The binder covered a patch on an SCP2 sterol-binding domain-containing protein from Streptomyces, where two helices present hydrophobic side chains bordered by charged ones. All structures and binding effects described here came from calculation, not experiment.

Target sequence: MALAETMKALQNKFNPSAAVGQDVTLGFDVLDEQAGGGKDYCLVIKDGSCDLREGRPPKPTCRFTMGSGLLEQIVAGRTDVAKEYKRNNVQARGDLAMLVKFGEFFPA

Starting binder sequence: SDAEEDARLRRKVKEAPTFSEALQYYIRYLKRQGGENADELILAALDILENSGEADPEDRRQLRVIRELYKIPD

A model of the two together, with the target as the first chain:
């Protein structure tokens, strides 16, 4: 699955009810293991909406770093970002509460 | 080697620009020290740090988040 399609699939899983009163930007630094490179995306979550953008946001609430294959597994509901963070397969910088909020925003 | 990785992590803790980054490297270090008891060692260390009173409010919030993550079994 192409990385852009994976990020779109993640956006489509968004639960607007979980984002009432929220104003956060989640950065994704994703290695495209098939193409041999990386790409940045972000999800801007505000008041029940989730906007997918390409590029590195200047001041994300939290930035996650992971491989594209792992992102696919997370989007598929086969694992979650918090579990993979504990396994050192996801790096996170910023507000680490987003590790917990991620599952609320994007339920399996 | 194990000794080289332990030294690298200690250096990363010392050199980290923020409390949150230092804490995350310290947890990786504790995972290496604790073996099958790593989660218990980590929880004990986090409890001591949270109760020390030296962390500012945002650092305490980060400690609580990580502590809660490590209370959940895999």
């Amino acid at each position: 699955m192409a990385l852009a399609e994976t990020m779109k699939a993640l956006q489509n899983k968004f639960n607007p009810s979980a984002a009432v009163g929220q104003d956060v930007t989640l950065g994704f630094d994703v290695l495209d293991e098939q193409a041999g490179g990386g790409k940045d995306y972000c999800l801007v979550i505000k008041d029940g909406s989730c906007d997918l953008r390409e590029g590195r946001p200047p001041k994300p609430t939290c930035r996650f770093t992971m491989g594209s294959g792992l992102l696919e597994q997370i989007v598929a509901g086969r694992t979650d970002v918090a579990k993979e963070y504990k396994r050192n397969n996801v790096q996170a910088r910023g507000d680490l509460a987003m590790l917990v909020k991620f599952g609320e925003f994007f339920p399996a | 080697s194990d000794a080289e990785e332990d030294a690298r992590l200690r250096r990363k803790v010392k050199e980290a620009p923020t409390f949150s980054e230092a804490l995350q490297y310290y947890i990786r270090y504790l995972k290496r020290q604790g073996g099958e008891n790593a989660d218990e060692l980590i929880l004990a260390a986090l409890d001591i740090l949270e109760n020390s009173g030296e962390a500012d409010p945002e650092d305490r919030r980060q400690l609580r988040v990580i502590r809660e993550l490590y209370k959940i079994p895999d």

The 74-residue minibinder initially set helices 2 and 4 against the target's Y85, L96, A97 and L99, with salt bridges to target K86, R93 and D95. Each design was built on the current lead and compared with it. Mutations always refer to the binder.

## Design 1: Y25F/L69F

Y25 had no steady target contact, while L69, on helix 4, lay against target Y85 and L99 and made a backbone hydrogen bond to K86. Computed binding went down sharply, and no reliable bound arrangement emerged. Phenylalanine may have been too bulky at 69, although the mutations were not separated.

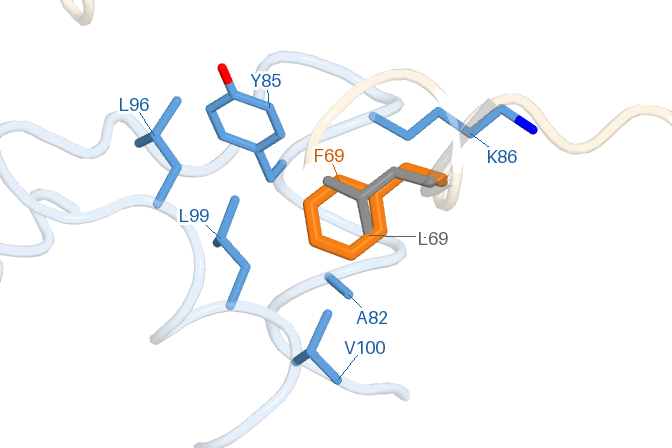
L69F beside target Y85, K86 and L99, with the old side chain gray, the new one orange and target residues blue. Throughout, dashed lines are the polar contacts of just the one model drawn; only those that persist from model to model count as bonds in the text.

## Design 2: Q62R

Q62, on helix 4, touched target L96 and hydrogen-bonded to its backbone. Predicted affinity decreased greatly with arginine. The binder could not be placed with confidence, perhaps because a long, charged side chain fitted poorly against L96.

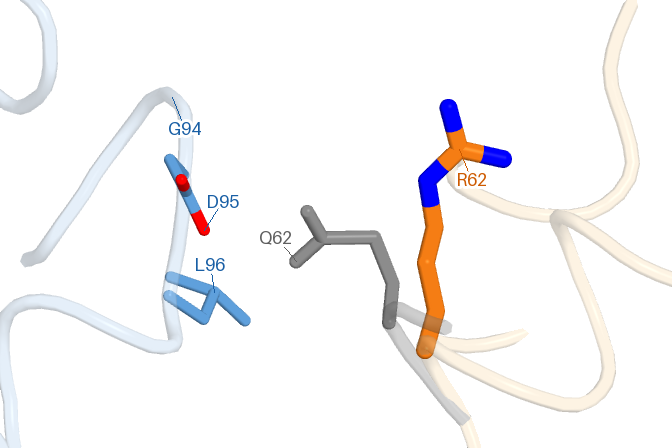
Q62R near target G94, D95 and L96.

## Design 3: L69I

The leucine against target Y85 and L99 became its isomer, isoleucine. This design ranked far higher and became the current lead. I69 contacted target A82, Y85, K86 and L99. Elsewhere, binder D39 gained a salt bridge to K86, Q62 a hydrogen bond to target D95, and I72 contact with A82. Branching nearer the backbone probably seated the helix better.

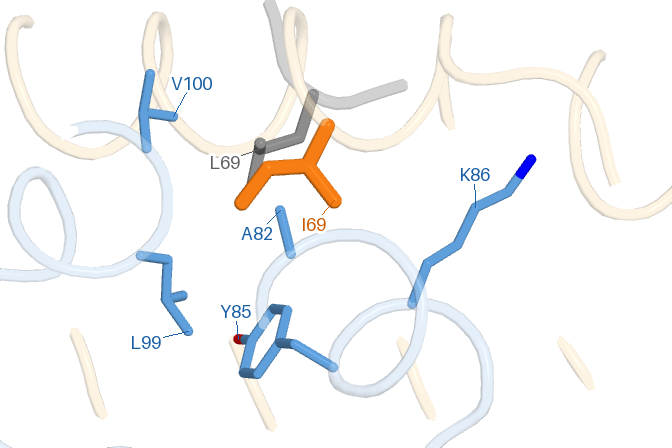
L69I among target A82, Y85, K86 and L99.

## Design 4: E21D

E21, on helix 2, formed a salt bridge with target R93. Shortening it left computed binding essentially unchanged. Aspartate kept the bridge, suggesting that either acid could reach.

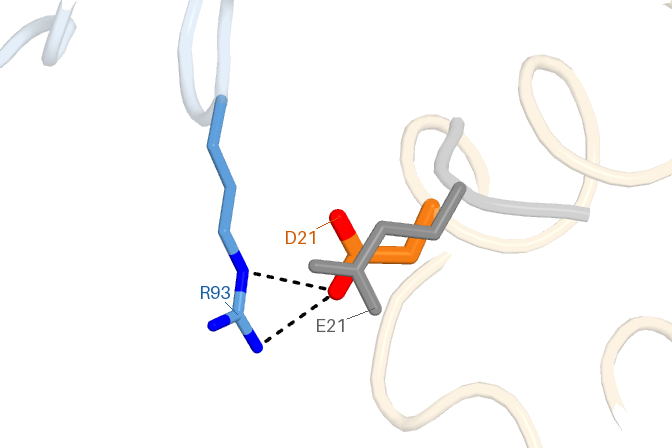
E21D opposite target R93.

## Design 5: R61H/E68V

On helix 4, R61 formed a salt bridge with target D95, whereas E68 had no steady partner. The design was predicted to bind much more weakly. H61 made only a hydrogen bond to D95, binder Q62 lost its own, and V68 remained unengaged. Losing the charge pair was a plausible cause, but E68V could have contributed.

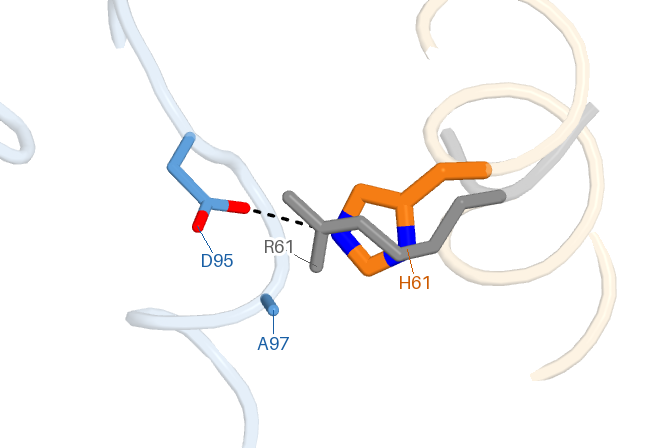
R61H near target D95 and A97.

## Design 6: R61I/I69E

These mutations replaced the arginine paired with target D95 and the isoleucine against target A82, Y85, K86 and L99. Predicted affinity decreased steeply, leaving no dependable model of the complex. Either removing the salt bridge or pushing a charge into a hydrophobic site could have been responsible.

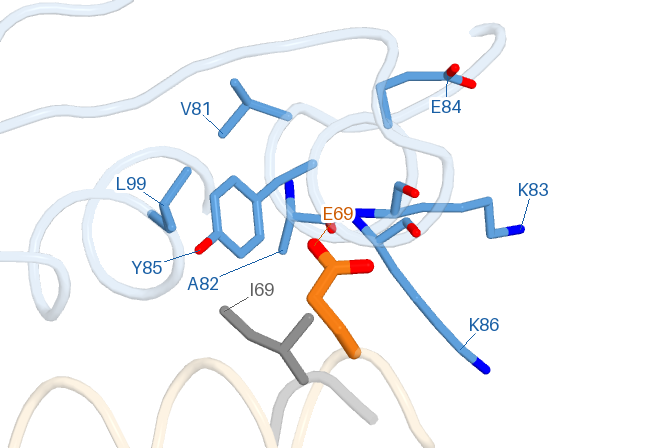
I69E, laid onto the earlier design's pose, near target A82, Y85, K86 and L99.

## Design 7: K31R/E68V

K31, on helix 2, hydrogen-bonded to the backbone of target K86; E68 lacked a lasting contact. The pair ranked far lower. R31 only grazed K86, and V68 found no partner. Despite new contacts elsewhere, binder Q24 lost its hydrogen bond to target Y85, and I69 its packing against K86. The binder apparently shifted, though neither mutation was tested alone.

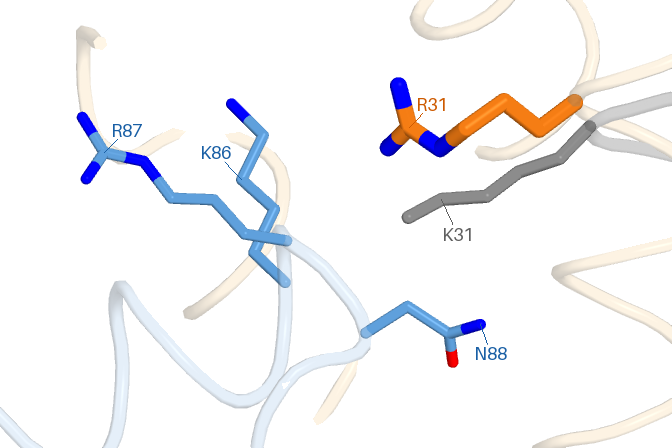
K31R beside target K86, R87 and N88.

## Design 8: I69M

Methionine replaced the isoleucine nestled among target A82, Y85, K86 and L99. Computed binding went down markedly. M69 kept those neighbors and also reached target V100, but the contacts that binder D39, Q62 and I72 had gained in design 3 disappeared. Shape seemed to matter more here than reach.

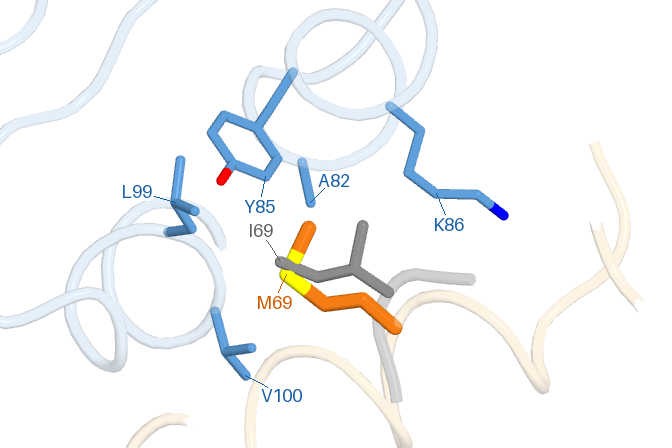
I69M among target A82, Y85, K86, L99 and V100.

## Design 9: I66T

I66, on helix 4, rested against target L96. With threonine, the binder was predicted to bind more weakly. T66 scarcely reached L96, and binder Q24 lost its L96 contact and its hydrogen bond to target Y85, although binder S20 gained contacts. The smaller, polar side chain probably covered this hydrophobic surface poorly.

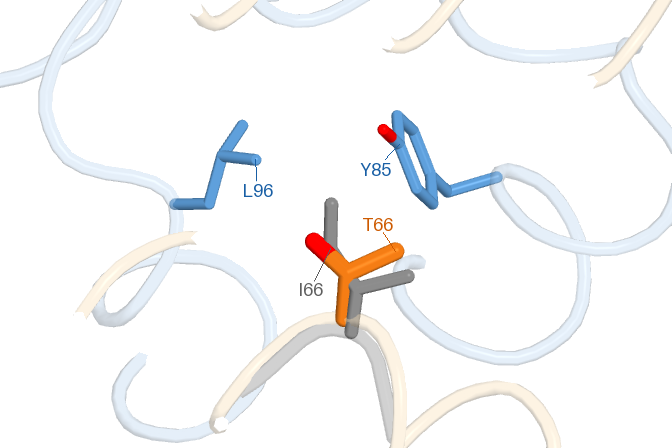
I66T facing target Y85 and L96.

## Design 10: E68D

E68 had no persistent contact with the target. Its aspartate variant ranked about the same. D68 was equally unengaged, as might be expected of a shorter side chain with the same charge.

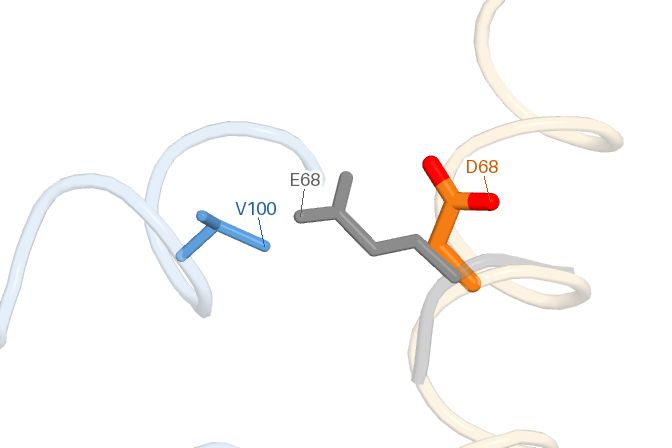
E68D near target V100.

## Design 11: E21D/I66M

E21 paired with target R93, and I66 touched target L96. Predicted affinity increased, and both mutations entered the current lead. D21 kept its bridge, while M66 spanned target Y85 and L96. Binder S20 gained contacts with target G94 and L96, and binder K31 with target N88, although binder Q62 and I69 lost some packing. Because E21D alone had been neutral, the longer hydrophobic side chain at 66 probably supplied the gain.

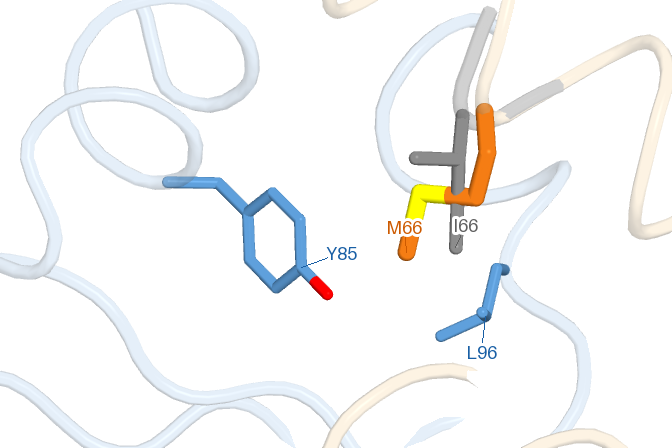
I66M facing target Y85 and L96.

## Design 12: R61I/Y70R

R61 bridged to target D95, and Y70, on helix 4, leaned on target K86. Computed binding went far down, with no trustworthy placement of the binder. The lost bridge, repulsion between R70 and K86, or both could explain this.

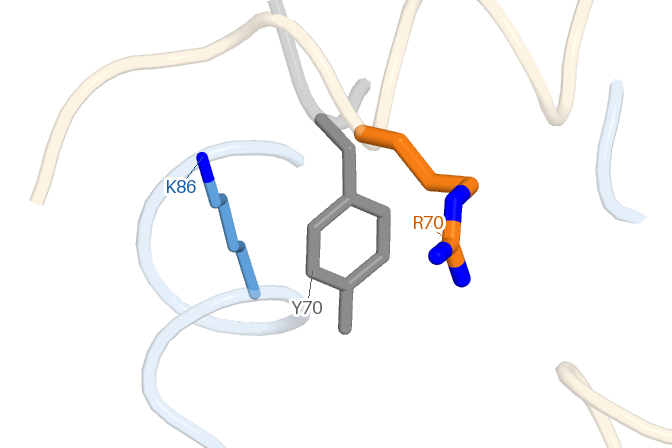
Y70R beside target K86.

## Design 13: V65Q

V65, on helix 4, sat against target L96 and A97. Glutamine was predicted to make binding far weaker. Q65 retained only A97; binder S20 and M66 also lost L96, and binder E68 lost a contact it had by then made with target V100. A longer polar side chain likely disrupted the close fit.

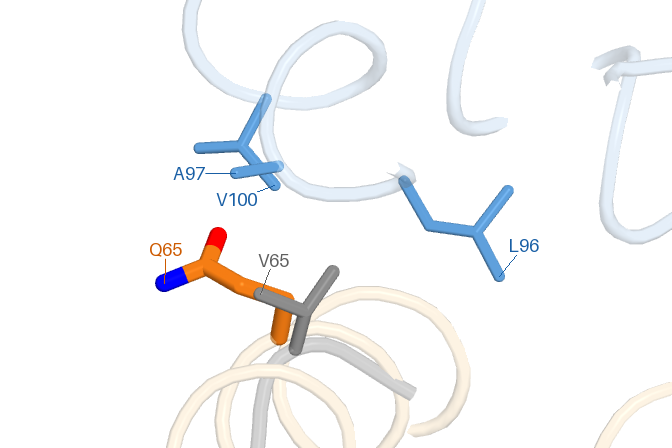
V65Q near target L96, A97 and V100.

## Design 14: D39E/V65T

D39, on helix 3, paired with target K86, while V65 covered target L96 and A97. Predicted affinity hardly changed. Both replacements kept those contacts, with some rearrangement around target Y85 and K86. Threonine resembles valine in shape, which may explain why it was tolerated where glutamine was not.

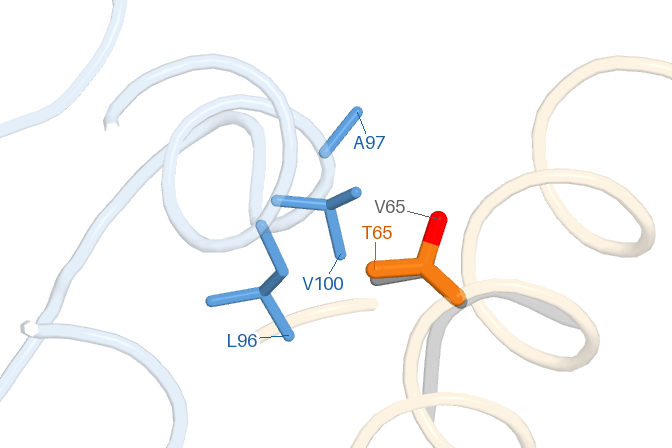
V65T near target L96, A97 and V100.

## Design 15: I69V/D74K

I69 now contacted target Y85, K86 and L99, and the binder's terminal D74 formed a salt bridge with K86. The design ranked lower. V69 retained only Y85, and K74 merely brushed K86. Reduced packing and charge reversal were both possible causes.

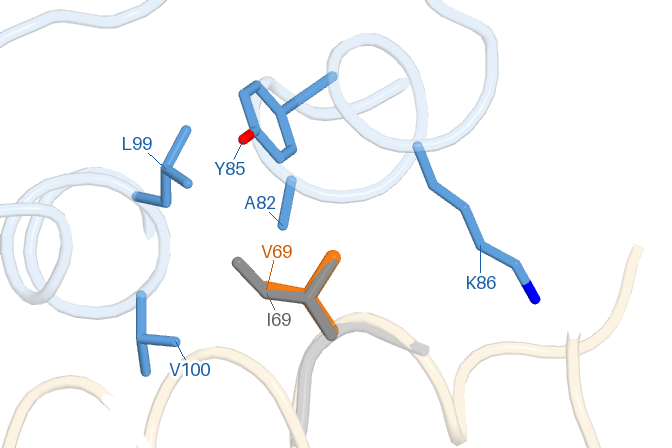
I69V among target Y85, K86 and L99.

## Design 16: D74S

Serine replaced the terminal aspartate paired with target K86. Computed binding held steady, although S74 hardly touched K86. The bridge appeared dispensable, perhaps because binder D39 also paired with that lysine. This pointed toward I69V in design 15, without excluding repulsion from K74.

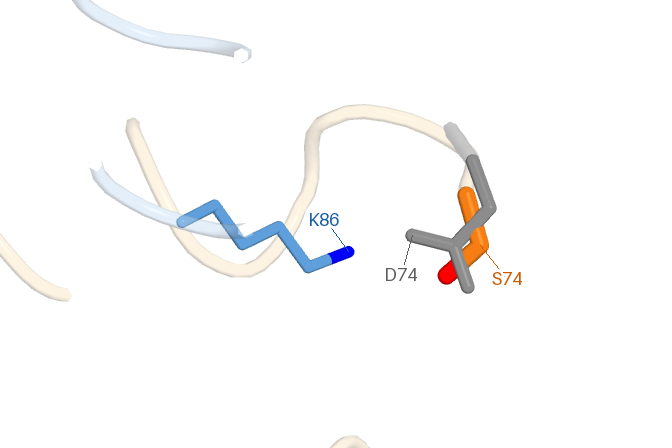
D74S beside target K86.

## Design 17: Q24T

Q24, on helix 2, lay against target Y85 and L96 and hydrogen-bonded to Y85 and the backbone of target A92. Predicted affinity decreased sharply. T24 kept only the Y85 hydrogen bond, presumably being too short for the rest.

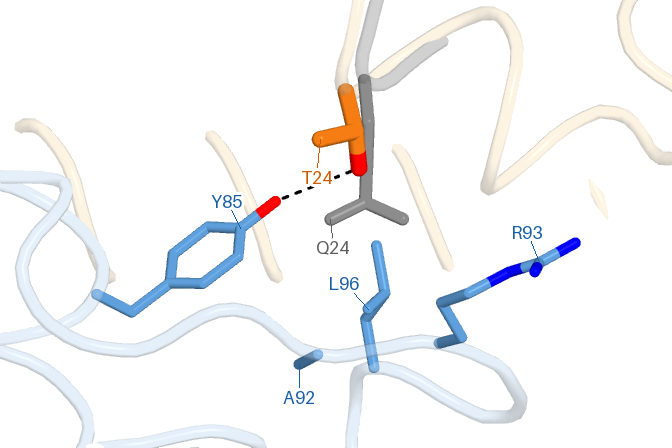
Q24T near target Y85, A92 and L96.

## Design 18: Q24M

The same glutamine, linking target Y85, A92 and L96, became methionine. This design ranked far lower, and M24 held no stable contact. Similar length apparently could not substitute for the amide's hydrogen bonds.

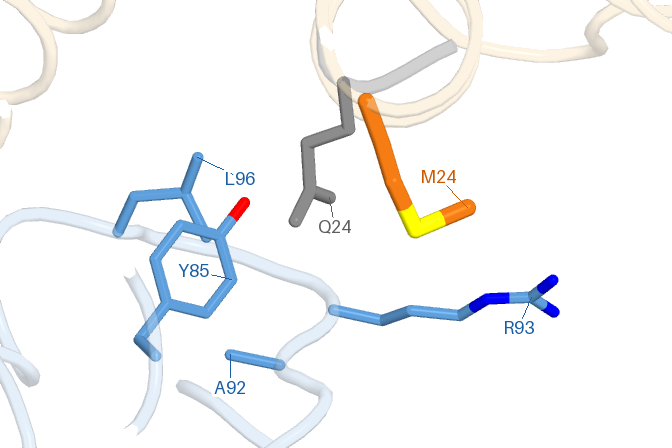
Q24M near target Y85, A92 and L96.

## Design 19: L63I

L63, on helix 4, made no steady contact with the target. The isoleucine variant was predicted to bind more tightly and became the current lead. I63 made no such contact either, so the interface contacts did not explain the gain.

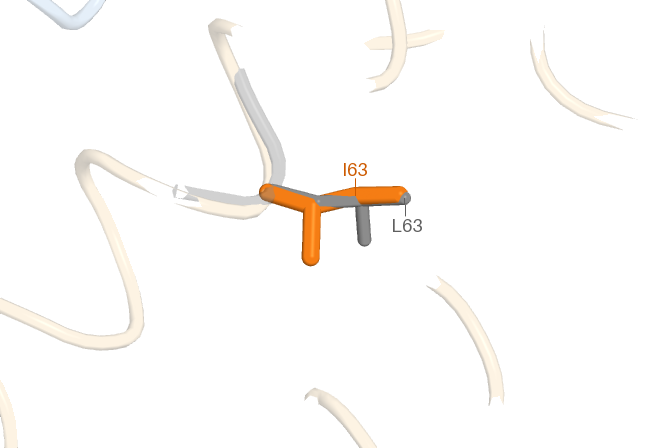
L63I, with no target residue close enough to draw.

## What the target favors

Design 19 was the best overall, carrying E21D/L63I/I66M/I69 in place of the starting E21, L63, I66 and L69, and it ranked far higher than the start.

Final binder sequence: SDAEEDARLRRKVKEAPTFSDALQYYIRYLKRQGGENADELILAALDILENSGEADPEDRRQIRVMREIYKIPD

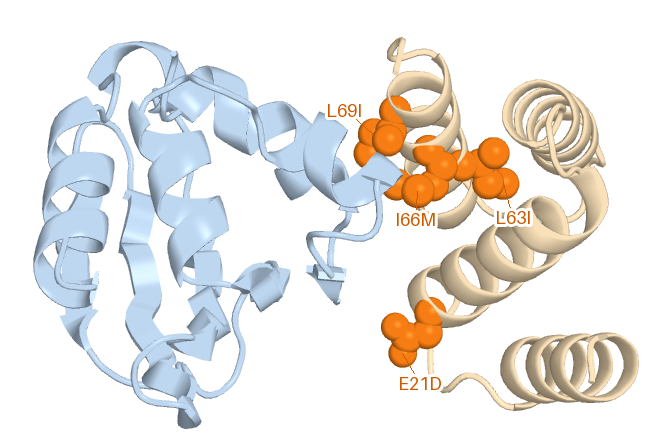
The final complex, with the target pale blue, the binder pale orange and side chains that differ from the start as orange spheres.

The predictions favored closely fitted hydrophobic side chains on binder helix 4: isoleucine at 69 against target Y85, K86 and L99, methionine at 66 across Y85 and L96, and a compact branched residue at 65 against L96 and A97, where threonine could stand in for valine. Isoleucine was also preferred at 63, for reasons unknown.

Around this core, they favored glutamine at binder 24 and 62, each hydrogen-bonding to target backbone, and acids of either length at 21 and 39 facing target R93 and K86. They also supported keeping binder R61 opposite target D95, and binder K31 and Y70 beside K86, although these were changed only alongside other mutations. The acid at 74 was optional. The changes to avoid were leucine or methionine at 69, threonine at 66, glutamine at 65, arginine at 62, and loss of the amide at 24.